# Antibody mutations against a REP-associated tyrosine transposase

The binder covers a patch of a bacterial REP-associated tyrosine transposase that runs from a helix rich in basic residues, across strands and loops carrying glutamates, to the start of another helix. It is an antibody Fv, numbered sequentially along each chain. All structures and binding outcomes here are computed, not measured.

Target: RYYIKGGTWFFTVNLRNRRSHLLTSQFQALRNAIIKVKRDRPFEINAWVVLPEHMHCIWTLPEGDDDFSSRWREINKQFTHACGLKNIWQPRFWEHAIRNTKDYRHHVDYIYINPVKHGWVKQVSDWPFST

Starting design: VH: QVQLQQSGPELVKPGASVKISCKASGYDFTDKFLSWVKQRPGEGPEWIGRILPLFGSTSSTGKFKDKATLTADKSSNTAYIHLSSLTSEDSAVYFCARPRIGRGLGYWGQGTTLTVSS VL: DIQMTQSPASLSASVGEAVTITCRLSENIDIDVAWYQQKQGKSPQLLVYRTSKLAEGVPSRFSGSGSGTQFSLKINSLQPEDFGTYYCQHDFWNLWTFGGGTKLEIK

Backbone model:
């Protein structure tokens, strides 16, 4: 785990059931969970894409704040409760500290091509569950 | 302590381009977002977009995507907005402003008046 | 997109009076708003963030409140320096949107 106070981070977070459509079918609940956590533990969203069973995003954390783990724990908890479910998330998420302009651009491109890569749409502009 | 000093007023002809600067001091310019805001006379502010100078990464509203280009020079702590294909609709005061994550736009430049006139 | 509507568009009041300015969002998305004051010829100045938190140096006669689709800025006991234009603002999903403003004039 990389402990940079603040910084810009790339994440991948997955449901346990990789055949699920839960994240997109319950997108309003997910959006509400993200909004609620963003209010209580601020961060900036650089990019975010939601697929049926996983999501990718880039965040920028406030100065002196390295606690993306509590933010994810609370987002996941709020969403799980809103859906009336239990234990739906994979126990680990993937994180990567963005270090330079080339690295940043690579991960942004990855985020927006992801629905096309997985065959959900034919063009990046056609995916409604992204920023 | 935190200061955002903008370049002076601009008077330009339709179809031209202009580059407005915002020099930052009193904080670490490179790893903080900087926003640009447009305000026409008698109207409310309109957010154009932002830059994170460390990566040169920008985001802007669709309205300004083809109108405004945001850049930063890390060595001089200066952000720029480049406005192209100017029309009278681009006449406004342009502000740079520093957001604090979760705390709105707390620090503002003094504004740069752009007048597009034949 | 989430629209912000401020009311009233203009308001006249005397020094010492209390006023309330409102901001309505077109949807209930459970977000916070910020409030700014702008004097003629000057840049906006942050007054309130996260609906109810006063920015540094802002007098306690200012207060913000609200939730859902309805938000308010209240100024108790107006002072001469409080006249100007007030704007609400939200950020939502990488969009920063300002309201149309409320001009507060001396009566």

Binder residues are marked heavy or light. Each step is compared with the working design, the best so far, and its mutations are dropped unless noted.

## Around the target's glutamates

Step 1 changes heavy lysine 32 to methionine and light isoleucine 31 to valine. Predicted affinity is much lower. Heavy Lys32 in CDR-H1 forms a salt bridge with target Glu63, and light Ile31 in CDR-L1 rests on target Ile35. Losing the charge or shortening the side chain could each matter, but the variant has no reliable pose to inspect.

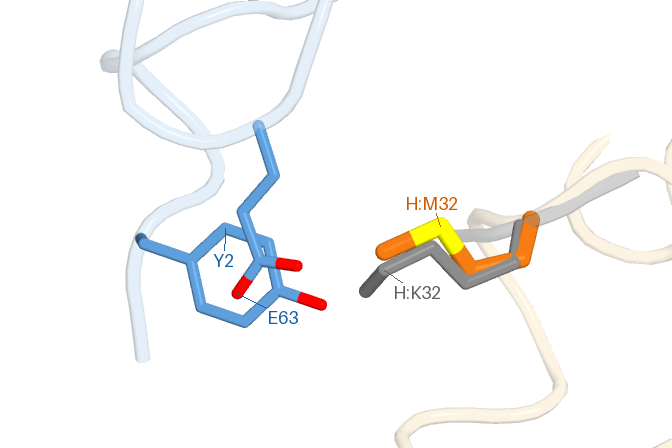
Heavy lysine 32 to methionine near target Tyr2 and Glu63, with the old side chain gray, the new one orange and the target blue. These views use one predicted model apiece and draw its polar contacts as dashes; the text follows the consensus of the predictions, so the two can differ.

Step 2, heavy proline 99 to leucine in CDR-H3, is predicted to improve binding greatly. The proline has no consistent contact, whereas leucine lies against target Glu44, plausibly filling space beside its carbon stem. Light Trp93 also reaches target Arg31, while light Ile31 slips off target Ile35. This becomes the working design.

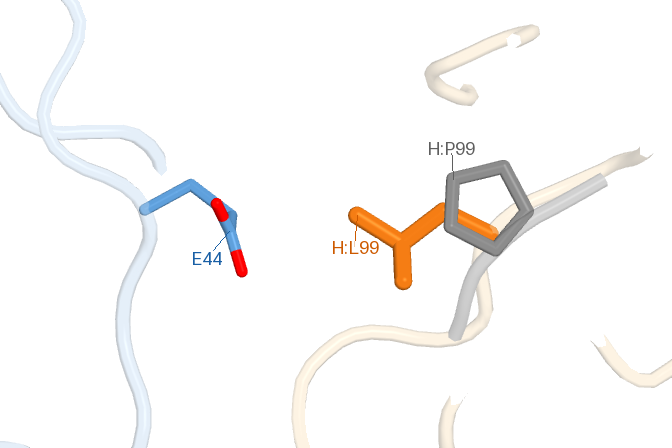
Heavy proline 99 to leucine beside target Glu44.

Step 3 combines heavy phenylalanine 33 to arginine with heavy leucine 52 to histidine. The predicted effect is strongly negative. Arginine keeps the ring's contacts with target Glu44 and Thr60, adding a salt bridge and a hydrogen bond, while heavy position 52 stays marginal. However, heavy Leu99 leaves Glu44, heavy Arg50 loses its bond to the target Ile45 backbone, and light Asp91 parts from target Lys38. The new bonds may come at the expense of the surrounding fit.

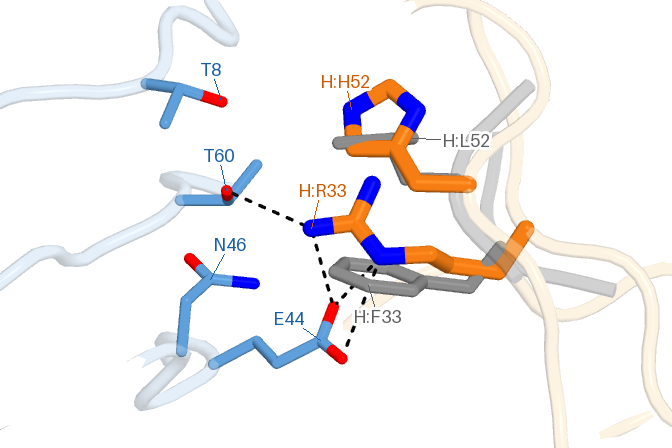
Heavy phenylalanine 33 to arginine and leucine 52 to histidine, with target Thr8, Glu44, Asn46 and Thr60.

## The heavy loops and the surface around target Tyr104

Step 4, heavy arginine 50 to valine with heavy phenylalanine 55 to tyrosine, is computed to be highly unfavorable. No dependable pose emerges. Valine cannot reproduce the arginine's bonds to target Glu44 and the Ile45 backbone. Tyrosine adds a hydroxyl to a CDR-H2 ring nestled among target Thr8, Ile98, Asn100, Thr101 and Tyr104. Either could be responsible.

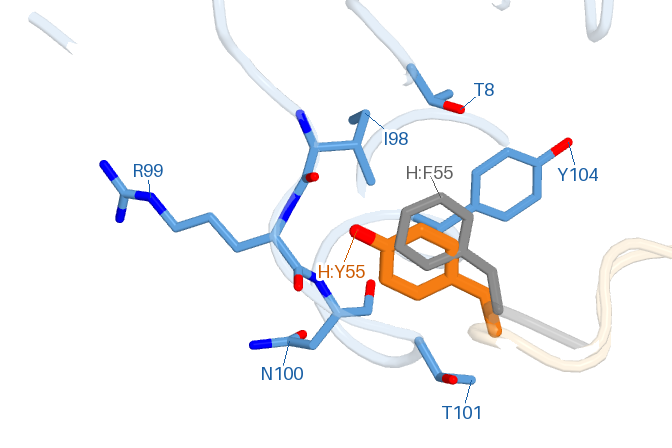
Heavy phenylalanine 55 to tyrosine, overlaid on the earlier pose, with target Thr8, Ile98 and Tyr104.

Step 5 takes heavy leucine 52 to isoleucine and heavy isoleucine 101 to asparagine. Predicted affinity is far lower, and the binder's placement is uncertain. Heavy Leu52 only grazes the target, but heavy Ile101 sits against target Pro42, Phe43, Glu44, Thr60 and Pro62. A polar amide in that snug site is the likelier culprit, though it is not tested alone.

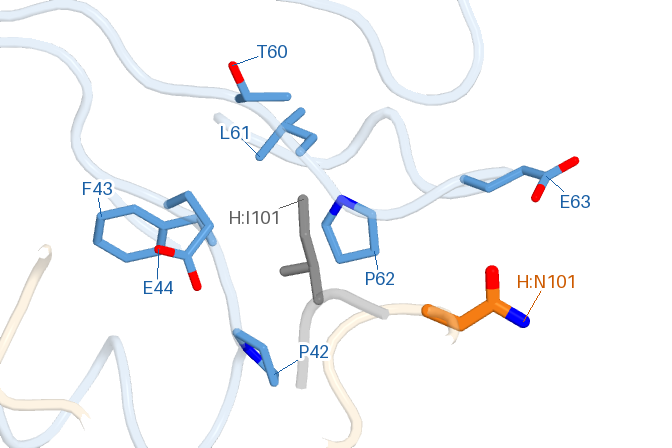
Heavy isoleucine 101 to asparagine, overlaid on the earlier pose, with target Pro42, Phe43, Glu44, Thr60 and Pro62.

Step 6, heavy phenylalanine 55 to leucine, leaves predicted affinity about the same. Leucine covers most of the same target residues, and its backbone hydrogen-bonds to target Thr101. This site apparently accepts a hydrophobic side chain without a ring. The working design keeps phenylalanine.

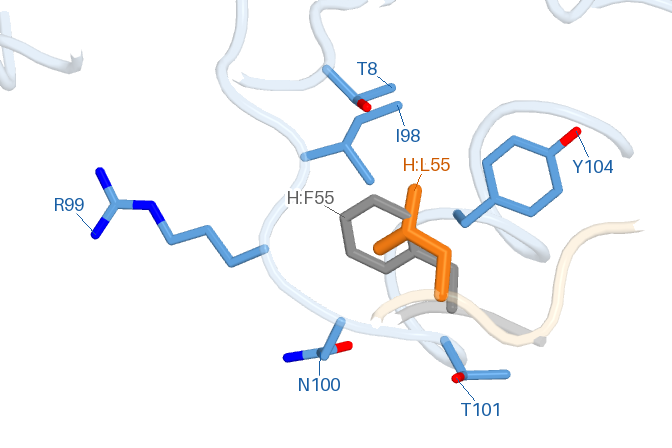
Heavy phenylalanine 55 to leucine among target Thr8, Ile98, Asn100, Thr101 and Tyr104.

Step 7 pairs heavy phenylalanine 55 to tyrosine with heavy serine 57 to arginine and is predicted to impair binding severely. Tyrosine retains most of the ring's contacts, and arginine touches target Tyr104 as serine does, so contacts explain little. Burying a hydroxyl or a bulky charge may be costly.

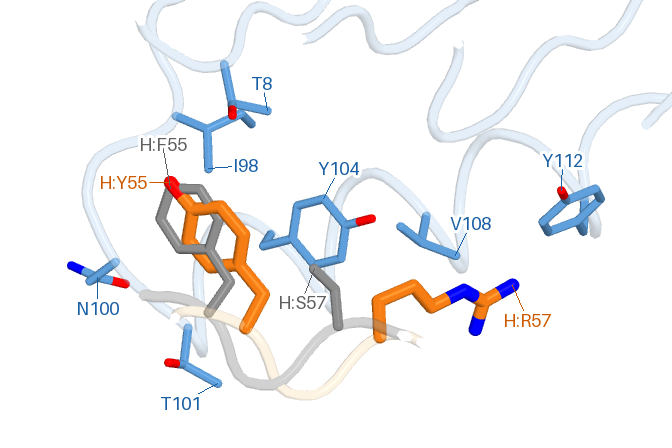
Heavy phenylalanine 55 to tyrosine and serine 57 to arginine, near target Ile98, Tyr104, Val108 and Tyr112.

In step 8, heavy phenylalanine 55 to arginine comes with heavy leucine 99 to isoleucine. The predicted effect is large and negative, with no trustworthy pose. Arginine brings charge to a site that takes hydrophobic residues, while isoleucine branches closer to the backbone and may not meet target Glu44 as leucine does.

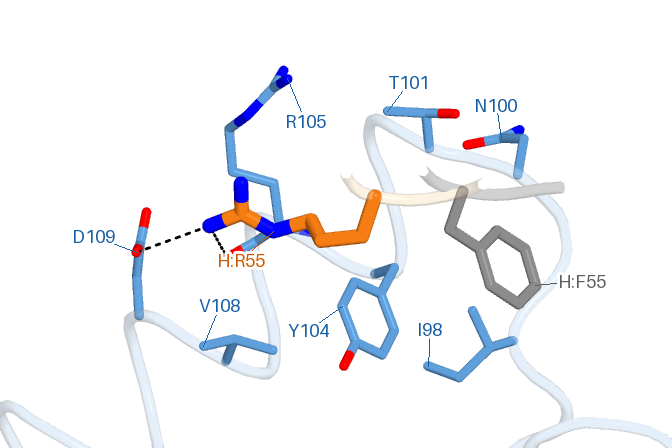
Heavy phenylalanine 55 to arginine, with target Ile98, Tyr104, Arg105 and Asp109.

## The light loops and the basic helix

Step 9, light phenylalanine 92 to tyrosine with light tryptophan 96 to tyrosine, is computed to be favorable. In CDR-L3, light Tyr92 keeps the ring against target Arg31 and Ile35. Light Tyr96 hydrogen-bonds to target Glu44, which tryptophan only brushes. That bond may contribute, although light Asn94 loses its own to the target Ile45 backbone. Both mutations carry forward.

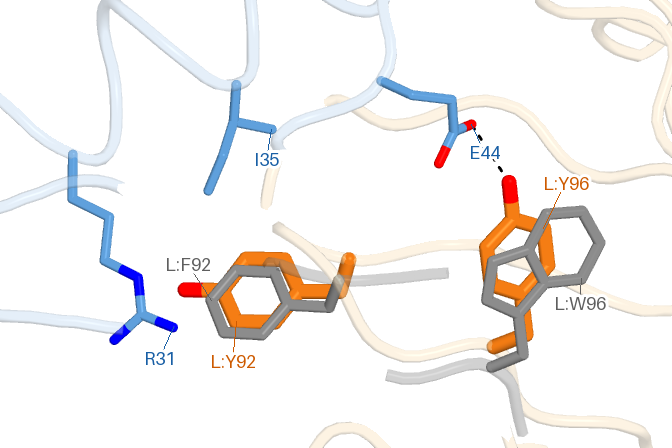
Light phenylalanine 92 and tryptophan 96, each to tyrosine, with target Arg31, Ile35 and Glu44.

Step 10 changes heavy leucine 54 to threonine and light aspartate 32 to phenylalanine. Predicted affinity is lower. The new ring lies against target Lys38 and Arg39 but gives up aspartate's salt bridge to Arg39, probably a poor trade on a basic surface. Backbone hydrogen bonds also disappear between heavy position 54 and target Thr101, and between light Arg50 and target Asp40.

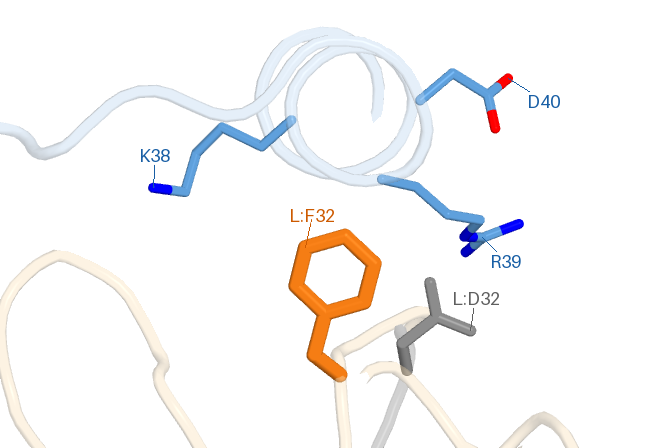
Light aspartate 32 to phenylalanine beside target Lys38, Arg39 and Asp40.

Step 11, light isoleucine 29 to leucine, is computed to be roughly neutral. Both isomers merely skim target Ile35, so little changes at the interface. Isoleucine stays.

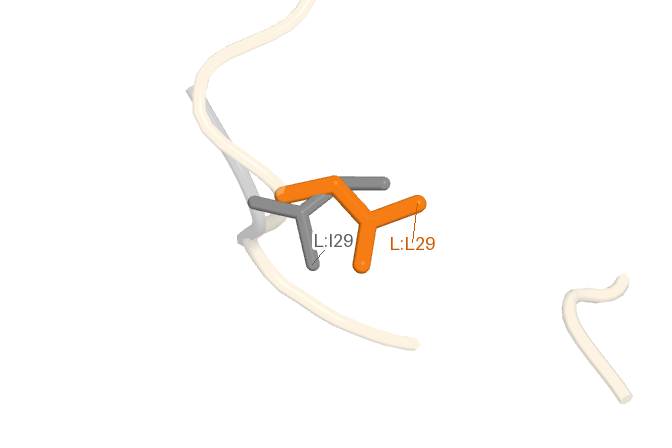
Light isoleucine 29 to leucine, with no target residue close enough to draw.

Step 12 combines heavy serine 57 to alanine with light isoleucine 31 to leucine and is predicted to improve binding. Alanine meets target Tyr104 without serine's hydroxyl, and leucine settles onto target Ile35, which isoleucine now hardly reaches. Light Glu27 gains a salt bridge to target Arg31, and light Trp93 reaches target Phe27. Better nonpolar fit at either site could explain the gain. Both join the working design.

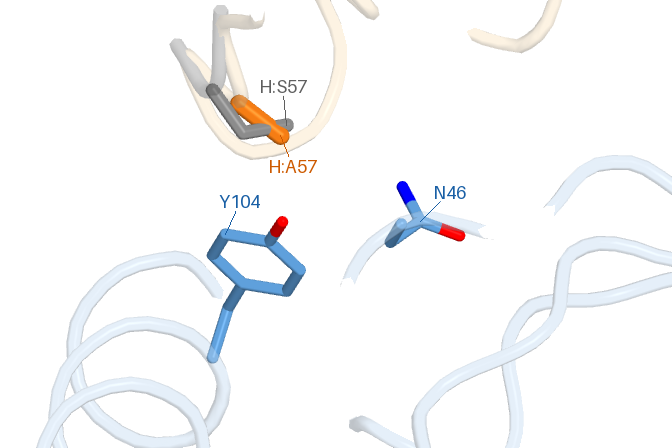
Heavy serine 57 to alanine near target Asn46 and Tyr104.

## The heavy-chain side of the interface

Step 13 mutates heavy phenylalanine 55 and heavy serine 59, each to glutamine. The predicted effect is negative. Heavy Gln55 hydrogen-bonds to the target Ile98 backbone but leaves target Thr8, Arg99 and Asn100. Heavy Gln59 turns serine's glancing contact with target Asn46 into a firm one and bonds to target Tyr104. These additions seem not to repay the lost packing, and light Glu27 and Leu31 also disengage.

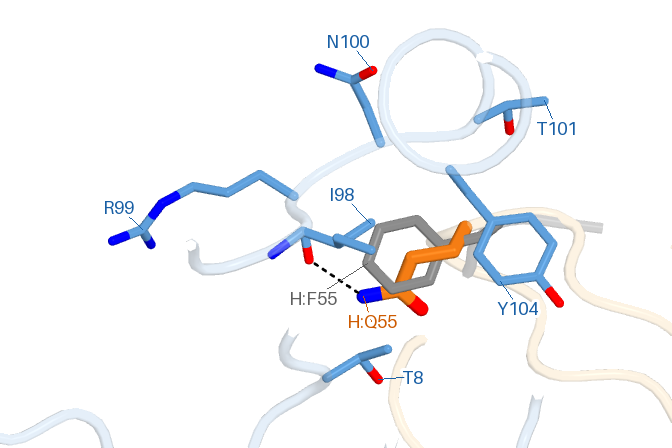
Heavy phenylalanine 55 to glutamine among target Thr8, Ile98, Arg99, Asn100 and Tyr104.

Step 14, heavy phenylalanine 33 to glutamine with heavy leucine 54 to serine, is computed to be unfavorable. Glutamine scarcely reaches target Glu44 and Thr60, while heavy position 54 remains peripheral. As in step 3, heavy Leu99 comes off Glu44, suggesting that the ring helps seat it. Light Glu27 and Leu31 again lose their partners.

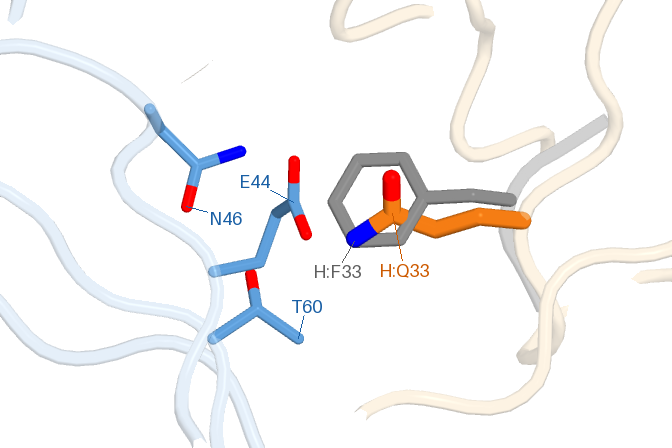
Heavy phenylalanine 33 to glutamine near target Glu44, Asn46 and Thr60.

## The aromatic residues of CDR-L3

Step 15 changes heavy serine 59 to asparagine and light tryptophan 93 to asparagine. Predicted affinity is sharply lower. Heavy position 59 stays at the fringe of target Asn46. The tryptophan spans target Phe27, Arg31, Ile34, Ile45, Trp48 and Thr131, whereas its replacement holds no lasting contact. Vacating that largely hydrophobic patch is the probable cause.

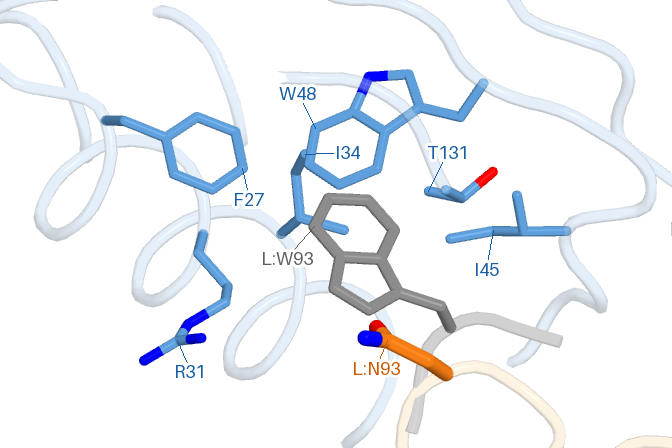
Light tryptophan 93 to asparagine, with target Phe27, Arg31, Ile34, Ile45 and Trp48.

Step 16, light tyrosine 92 to leucine, is predicted to impair binding. In the working design, tyrosine both lies against and hydrogen-bonds to target Arg31. Leucine keeps only target Ile35, and light Trp93 loses target Phe27. An aromatic face probably suits the arginine better.

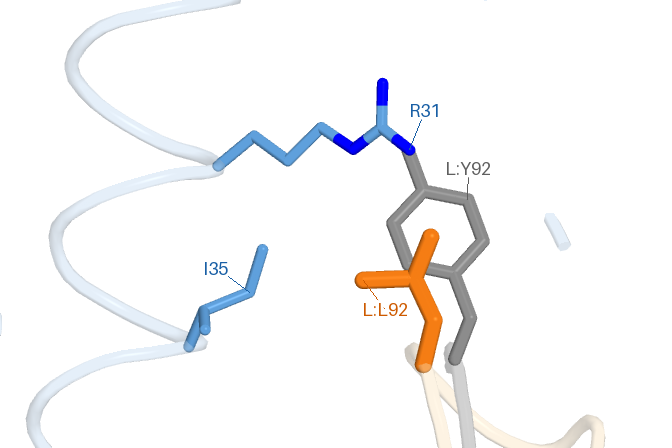
Light tyrosine 92 to leucine beside target Arg31 and Ile35.

## What this surface wants

The best design overall comes from step 12 and carries heavy Ala57 and Leu99 with light Leu31, Tyr92 and Tyr96. Its modelled interface is confident, and its predicted affinity is far higher than the starting design's.

Final design: VH: QVQLQQSGPELVKPGASVKISCKASGYDFTDKFLSWVKQRPGEGPEWIGRILPLFGATSSTGKFKDKATLTADKSSNTAYIHLSSLTSEDSAVYFCARLRIGRGLGYWGQGTTLTVSS VL: DIQMTQSPASLSASVGEAVTITCRLSENIDLDVAWYQQKQGKSPQLLVYRTSKLAEGVPSRFSGSGSGTQFSLKINSLQPEDFGTYYCQHDYWNLYTFGGGTKLEIK

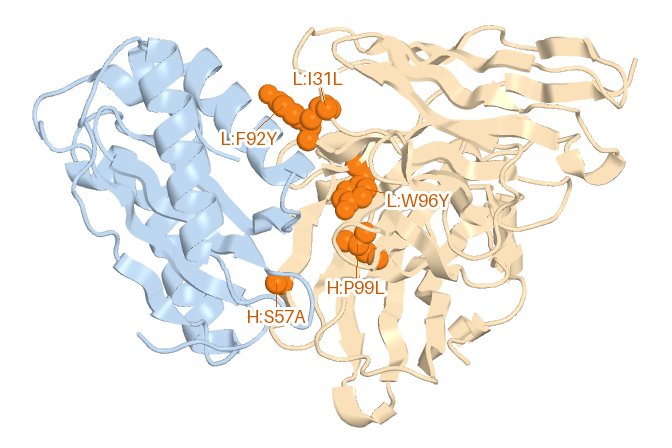
The final complex, with the target pale blue, the binder pale orange and side chains that differ from the start as orange spheres.

Around target Glu44, the predictions favor packing from heavy Phe33, Leu99 and Ile101, with heavy Arg50 and light Tyr96 supplying polar partners. Near target Tyr104, they favor phenylalanine or leucine at heavy 55 and a small residue at heavy 57. Along the basic helix, they favor light Tyr92 on target Arg31, light Leu31 on target Ile35 and light Trp93 in the adjoining hydrophobic patch. The favored design also keeps light-chain acids facing target Arg31, Lys38 and Arg39, and heavy Lys32 facing target Glu63.

The predictions argue against removing established salt bridges or putting polar side chains at heavy 33, 55 and 101 or light 93, even where new hydrogen bonds form. Most of that evidence comes from paired mutations, so the single changes at heavy 55, heavy 99 and light 92 offer the firmest guidance.